# Fitting a minibinder to nucleoside 2-deoxyribosyltransferase

The site on this Bacillota nucleoside 2-deoxyribosyltransferase posed a problem of mixed chemistry. Leucines and aromatic rings lay among charged side chains and exposed backbone, so an 87-residue minibinder had to cover greasy surface without stranding polar groups. The binding verdicts below rest on predicted interfaces, so structures and outcomes alike were computed, not measured.

Target sequence: MKKRKIYIAAPLFNEGERAFNERIDAILRDCGHETFLPQREGGCVADLPDMIEGMPKRKYLFKLDCAHMDWCDTLLFLFDGRVPDEGACFELGYCYARGKDCIGYKTDARSFIDGYDNVMLHGAPERVLHSEEELRDFFMAEDC

Starting binder: GEEADRRMDEIVEAVERGRNPFDAAREVARDPRRLERLLEIVRSGRLTEQLKLLVDVLIVYYWGANPEASELLRRIMRAVEEHRRRQ

This is the structural model for those sequences.
Amino acid sequence: MKKRKIYIAAPLFNEGERAFNERIDAILRDCGHETFLPQREGGCVADLPDMIEGMPKRKYLFKLDCAHMDWCDTLLFLFDGRVPDEGACFELGYCYARGKDCIGYKTDARSFIDGYDNVMLHGAPERVLHSEEELRDFFMAEDC
Amino acid sequence: GEEADRRMDEIVEAVERGRNPFDAAREVARDPRRLERLLEIVRSGRLTEQLKLLVDVLIVYYWGANPEASELLRRIMRAVEEHRRRQ
Repeated sequence: MKKRKIYIAAPLFNEGERAFNERIDAILRDCGHETFLPQREGGCVADLPDMIEGMPKRKYLFKLDCAHMDWCDTLLFLFDGRVPDEGACFELGYCYARGKDCIGYKTDARSFIDGYDNVMLHGAPERVLHSEEELRDFFMAEDC
Repeated sequence: GEEADRRMDEIVEAVERGRNPFDAAREVARDPRRLERLLEIVRSGRLTEQLKLLVDVLIVYYWGANPEASELLRRIMRAVEEHRRRQ
């Protein structure tokens, strides 16, 4: 099994989404991989200085996210929800262009068979997984 | 002391080999002796891309953890800026 460095690109706006993302993170770690799961909520951002290393803090945060994507070799894009997360869509594009392994994860079985209207999001991942069983099977196996 | 410095040196080496910087930051963020050692390491001129990522995670996610950590992170941030000026 090849140990991966996985960037988890997902929405983080509510407790349900955060709990879902933590479970996915735990599964990937149980499979032996290193993961990055950004937590962008809360007061740490508000407490940051307005300028960090000579740049506005929002620019600094963007550069940090890019550095984490450069750290990874794999991006896991979470499709779930009514619409994809705007930030995650950028991260998918970034990682695709940088030659990272891009994998999708979508568990909402009733959504969107007719909803494949955005070819950029469905074309970039090499594979889309649809259950925790598929997720474990994929990330426990060799990628040959 | 010597044990704390050794532990921090081990953490830095692991991060430089690809250890998850988020996990590493959690281990060091509230330990002033480890943060002081990190400051010494950066001041010595050692700032790899991987170590910078650890520093960035500490700044962004642990800035307000407590007053002592915040002060040390301010000093580390200044040390990073000084390192950049020398490059």

## Trial 1: Asn20His, Leu39Ala, Leu51Val

With histidine in place of Asn20, alanine in place of Leu39 and valine in place of Leu51, the complex showed improved predicted binding, and all three swaps were kept.

In a binder loop, Asn20 had hydrogen-bonded to the backbone of target Thr35. Histidine bonded instead to target Trp71, still packing against it. Positions 39 and 51 made no steady target contact. The binder shifted and its Arg30 gained a salt bridge with target Glu41, but no single swap could be credited.

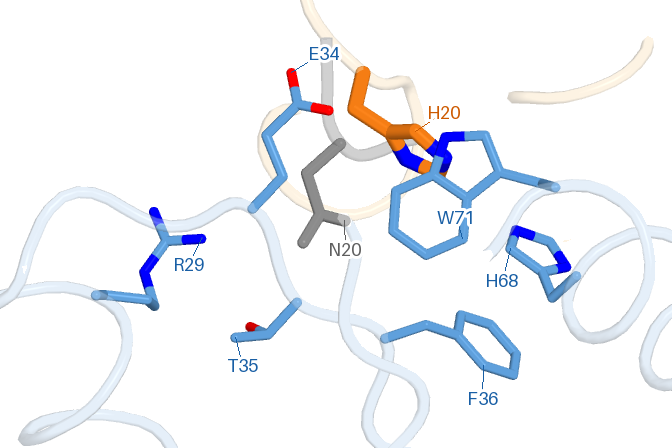
Histidine in place of Asn20 near target Thr35 and Trp71, with the old side chain gray, the new one orange and target residues blue. In every panel, a dashed line is a polar contact in that particular model; the discussion ignores those that don't recur across predictions.

## Trial 2: Val60Ile, Trp63Arg

The variant with isoleucine in place of Val60 and arginine in place of Trp63 was classed as strongly affinity-reducing in the prediction and was dropped.

Val60, on the binder's fourth helix, had nestled against target Tyr60, Leu61 and Leu64. Trp63, in the following loop, had covered target Asp47, Leu48 and Pro49. Extra bulk or charge may have disturbed these largely nonpolar contacts, but no reliable placement emerged to show it.

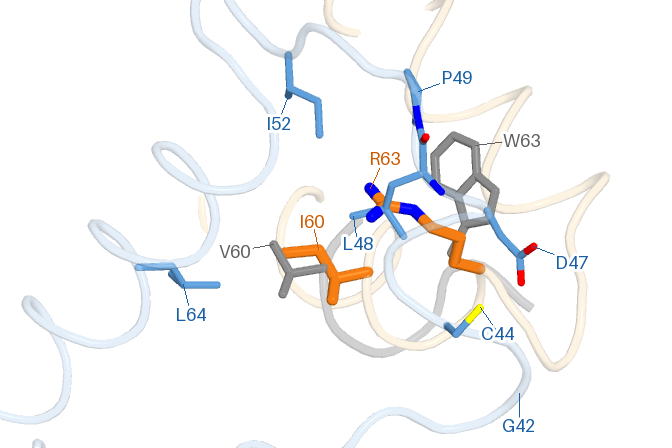
Isoleucine in place of Val60 and arginine in place of Trp63, laid onto the earlier pose near target Asp47, Leu48 and Leu64.

## Trial 3: Val60Trp, Trp63Phe, Val80His

The binder with tryptophan in place of Val60, phenylalanine in place of Trp63 and histidine in place of Val80 was predicted to fall far short of the best design so far and was set aside.

Its position on the target was also uncertain. Val80 had only grazed target Glu53, so crowding at position 60 was a plausible, untested suspect.

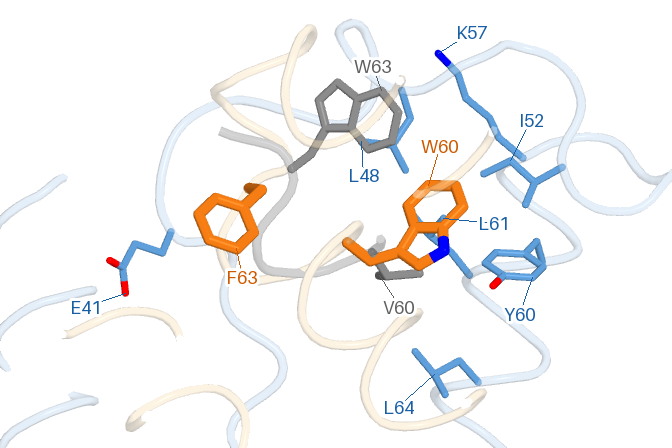
Tryptophan in place of Val60 and phenylalanine in place of Trp63, overlaid on the earlier pose near target Leu48, Tyr60 and Leu64.

## Trial 4: Trp63Phe

Our model estimated that phenylalanine in place of Trp63, alone, diminished binding, so tryptophan stayed.

The new ring still covered target Asp47, Leu48 and Pro49 but could not donate a hydrogen bond to the Asp47 backbone. Binder His20 also traded its bond to target Trp71 for backbone partners, leaving the cause unclear.

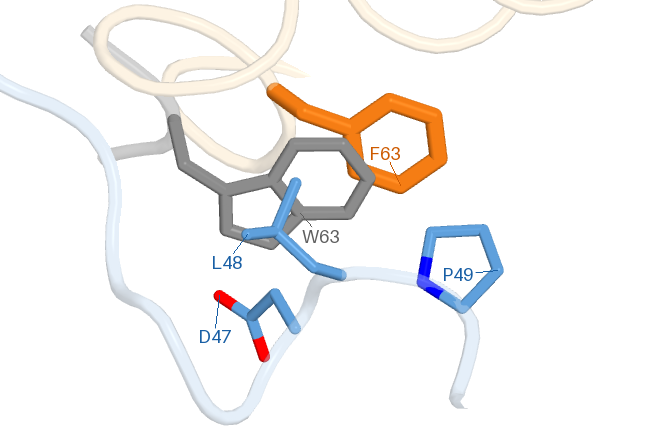
Phenylalanine in place of Trp63 beside target Asp47, Leu48 and Pro49.

## Trial 5: Tyr61His

Histidine in place of Tyr61 was a predicted regression from the best design so far and was not kept.

From the fourth helix, tyrosine had reached target Phe36, Pro38, Gln39, Arg40 and Leu64 and hydrogen-bonded to Asp65. Histidine packed only against target Glu41, and its backbone bond moved from Glu41 to Gly43. The whole binder shifted, which may have mattered more than the smaller ring.

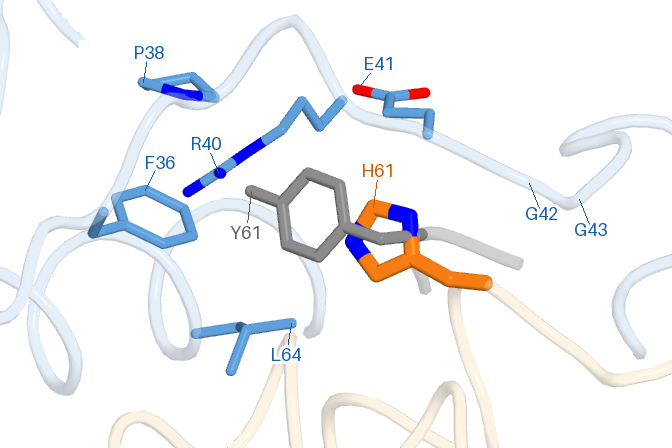
Histidine in place of Tyr61 near target Phe36, Arg40, Glu41 and Gly43.

## Trial 6: Arg30Asn

With asparagine in place of Arg30, the modelled complex showed impaired binding, so arginine remained.

The short, neutral side chain on the second helix lost the salt bridge to target Glu41. Binder His20 also lost its hydrogen bond to target Trp71, and either loss could have contributed in this pose.

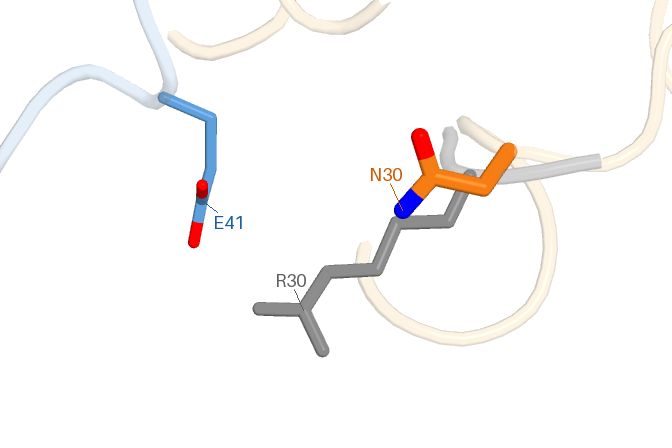
Asparagine in place of Arg30, with target Glu41.

## Trial 7: His20Ser, Phe22Gln

The variant with serine in place of His20 and glutamine in place of Phe22 was predicted to be affinity-enhancing and became the best design so far.

Ser20 gave up the hydrogen bond to target Trp71 but still packed there, bonding to the target's Thr35 backbone and, through its own backbone, to Glu34. Phe22 had rested on target Phe36 and Leu37. Glutamine lay against Phe36 and Arg40 and bonded to the Leu37 backbone. Together, these polar residues probably suited the exposed strand edge. Binder Arg30's salt bridge disappeared, so it was evidently not essential.

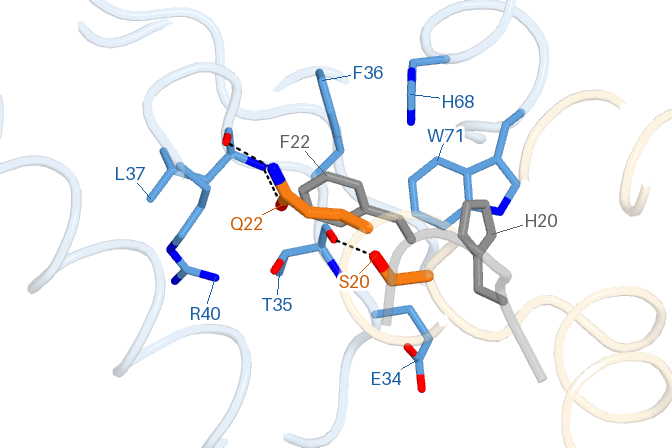
Serine in place of His20 and glutamine in place of Phe22, along target Glu34, Thr35, Phe36 and Leu37.

## Trial 8: Met8Leu

The binder with leucine in place of Met8 roughly matched the best design so far in predicted binding, and methionine stayed. Neither residue, on the first helix, touched the target steadily.

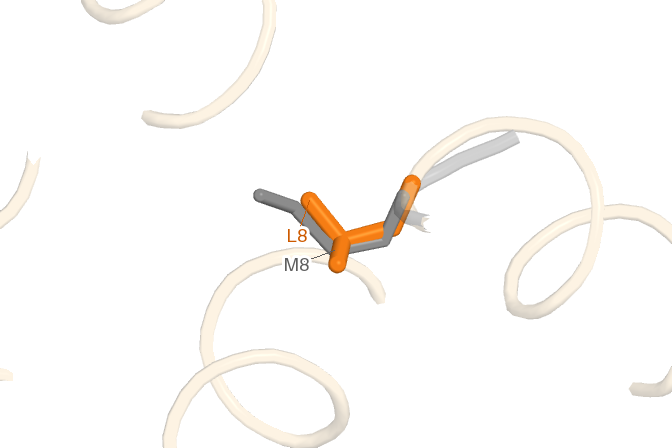
Leucine in place of Met8, with no target residue close enough to draw.

## Trial 9: Ala65Ser

Our model estimated that serine in place of Ala65 left binding about the same, and the swap was not adopted. This loop position had no lasting target contact with or without the hydroxyl.

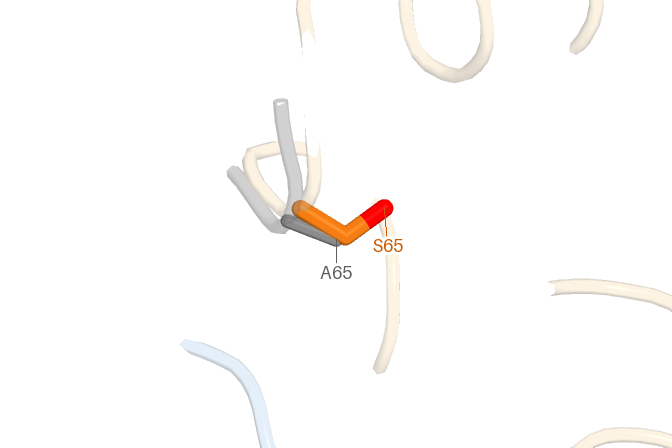
Serine in place of Ala65, with no target residue near enough to show.

## Trial 10: Val60Glu

Glutamate in place of Val60 was a large predicted regression and was discarded.

It still touched target Leu61 and Leu64 but lost target Tyr60. Leucines cannot replace the water around a carboxylate, so partly burying the charge was probably costly.

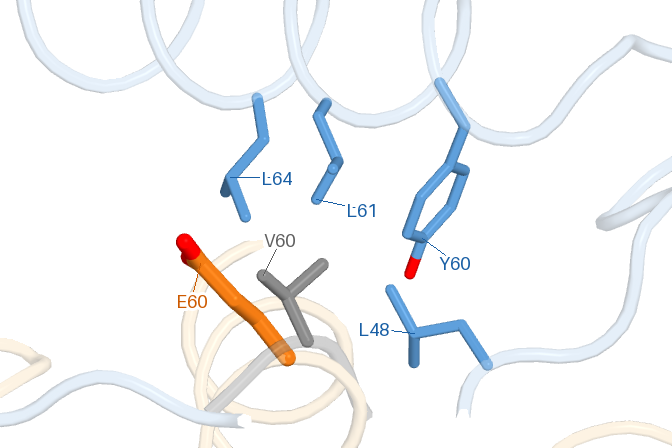
Glutamate in place of Val60 among target Tyr60, Leu61 and Leu64.

## Trial 11: Trp63Met

With methionine in place of Trp63, the complex showed improved predicted binding, and this became the best design so far.

Methionine touched only target Leu48, giving up Asp47 and Pro49. Binder Met77 gained packing on target Ile52, while binder Arg84 lost its salt bridge to target Glu53. A flexible chain may have settled better than either aromatic ring, though the contacts alone did not explain the gain.

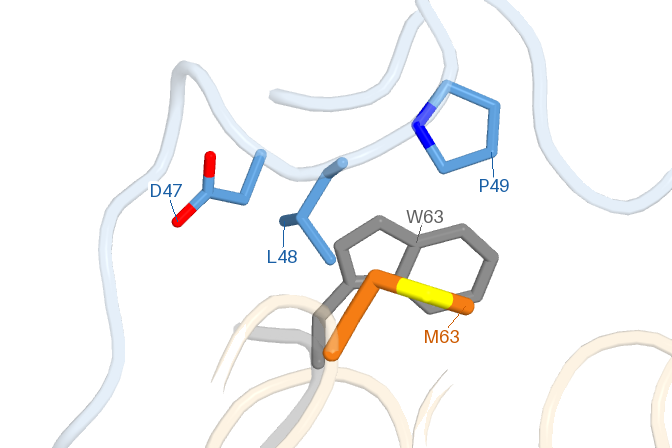
Methionine in place of Trp63 near target Asp47, Leu48 and Pro49.

## Trial 12: Tyr61Asp

The variant with aspartate in place of Tyr61 was classed as roughly affinity-neutral in the prediction, so tyrosine remained.

By now tyrosine lay along target Arg40, Glu41 and Gly42. Aspartate lost Arg40 but added a hydrogen bond to the Gly42 backbone and preserved the main-chain bond to Gly43. Unlike the earlier histidine, it left the pose intact, suggesting that placement mattered more than a ring.

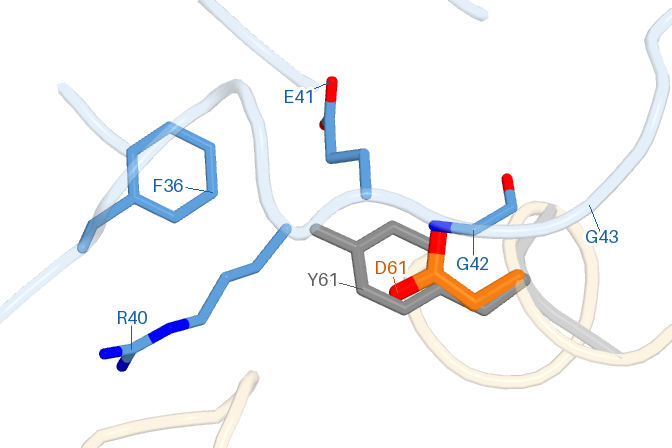
Aspartate in place of Tyr61 beside target Arg40, Glu41, Gly42 and Gly43.

## Trial 13: Ser20Arg, Lys52Arg, Ile59Phe

The binder with arginine in place of Ser20, arginine in place of Lys52 and phenylalanine in place of Ile59 was predicted to underperform the best design so far by a wide margin and was dropped.

Arg20 lost serine's hydrogen bonds and brought positive charge near target Arg29, a likely penalty. Arg52 preserved the salt bridge to target Glu53. Phe59 pressed on target Pro49, Ile52 and Tyr60, where isoleucine had made little contact. The pose shifted, and blame could not be apportioned.

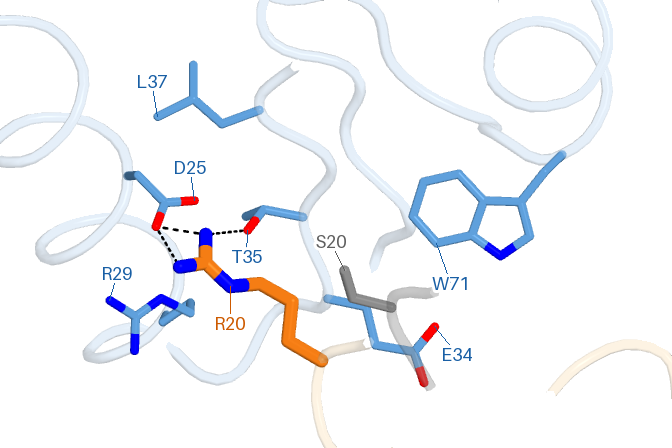
Arginine in place of Ser20 near target Arg29, Glu34 and Thr35.

## Trial 14: Leu53His, Asp56Glu

Our model estimated that histidine in place of Leu53 with glutamate in place of Asp56 greatly diminished binding, so neither was kept.

His53 retained leucine's contacts with target Ala67, His68 and Trp71 and added a hydrogen bond to His68. Glu56 lost aspartate's bond to target Tyr60 and remained near the like-charged target Glu53. That loss, or burying a polar ring, may have outweighed the new bond.

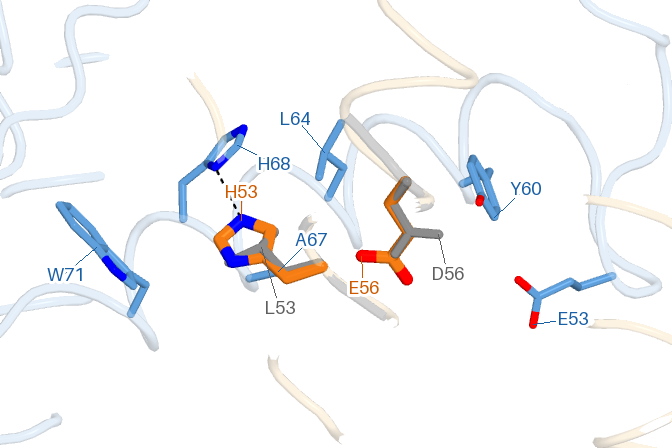
Histidine in place of Leu53 and glutamate in place of Asp56, near target Tyr60, His68 and Trp71.

## Trial 15: Pro21Thr, Lys52Glu, Asp56Ser

Threonine in place of Pro21, glutamate in place of Lys52 and serine in place of Asp56 together gave a steep predicted regression and were discarded.

Thr21 exchanged packing on target Trp71 for a hydrogen bond to target His68. Glu52 lost the salt bridge to target Glu53, although binder Arg84 regained one. Ser56 still bonded to target Tyr60, pointing tentatively to the other two swaps.

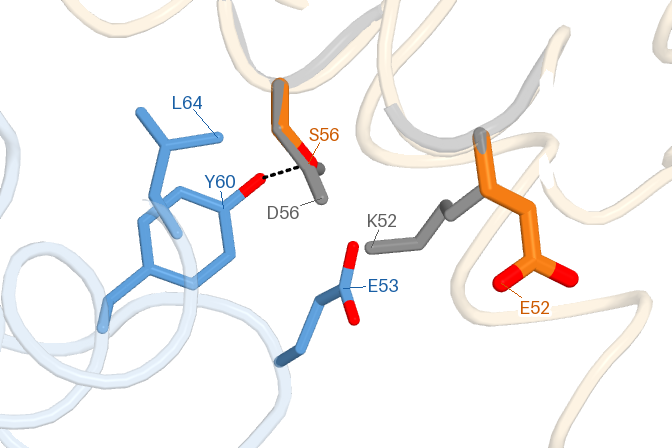
Glutamate in place of Lys52 and serine in place of Asp56, near target Glu53 and Tyr60.

## Trial 16: Gln22Met, Asp56Trp

With methionine in place of Gln22 and tryptophan in place of Asp56, predicted binding was severely impaired, and neither swap was kept.

Met22 retained only target Phe36, losing Arg40 and the Leu37 backbone bond. Trp56 packed against target Tyr60 and Leu64 but no longer hydrogen-bonded to Tyr60. Nonpolar contact apparently could not replace these polar links.

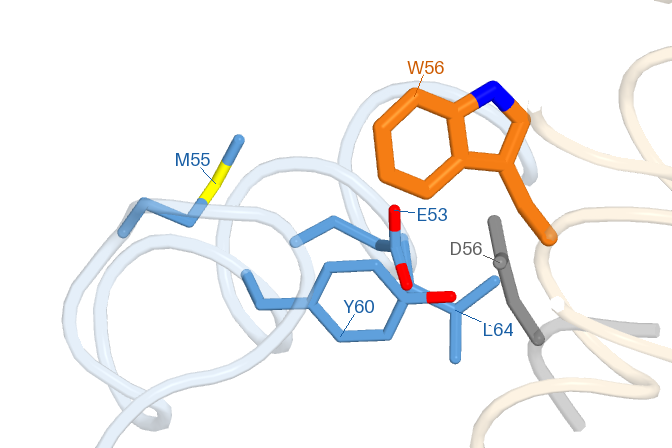
Tryptophan in place of Asp56 near target Tyr60 and Leu64.

## The final design

The best overall came from trial 11 and carried Ser20, Gln22, Ala39, Val51 and Met63. Its interface was confidently modelled, and its predicted binding far exceeded that of the start.

Final binder: GEEADRRMDEIVEAVERGRSPQDAAREVARDPRRLERLAEIVRSGRLTEQVKLLVDVLIVYYMGANPEASELLRRIMRAVEEHRRRQ

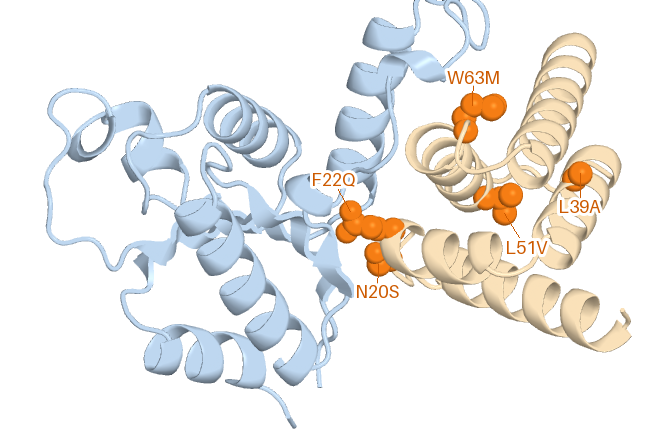
The final complex, with the target pale blue, the binder pale orange and side chains differing from the start as orange spheres.

## What this target wants

The predictions favored a compact nonpolar residue, binder Val60, against target Tyr60, Leu61 and Leu64, and flexible Met63 against target Leu48. Binder Pro21 and Leu53 covered target Trp71, and Met77 met target Ile52.

Around this packing, they favored neutral hydrogen-bonding residues, binder Ser20 and Gln22, along the target backbone from Glu34 to Leu37. Binder Asp56 bonded to target Tyr60, while binder Asp23 and Lys52 paired with target Arg29 and Glu53, respectively. Binder position 61 tolerated tyrosine or aspartate with its backbone bond to target Gly43 intact.

The clearest thing to avoid was negative charge at binder position 60. On evidence from combined swaps only, the predictions also disfavored extra bulk there, arginine at 20, histidine at 53, glutamate at 52, and losing the hydrogen bonds at 22 and 56.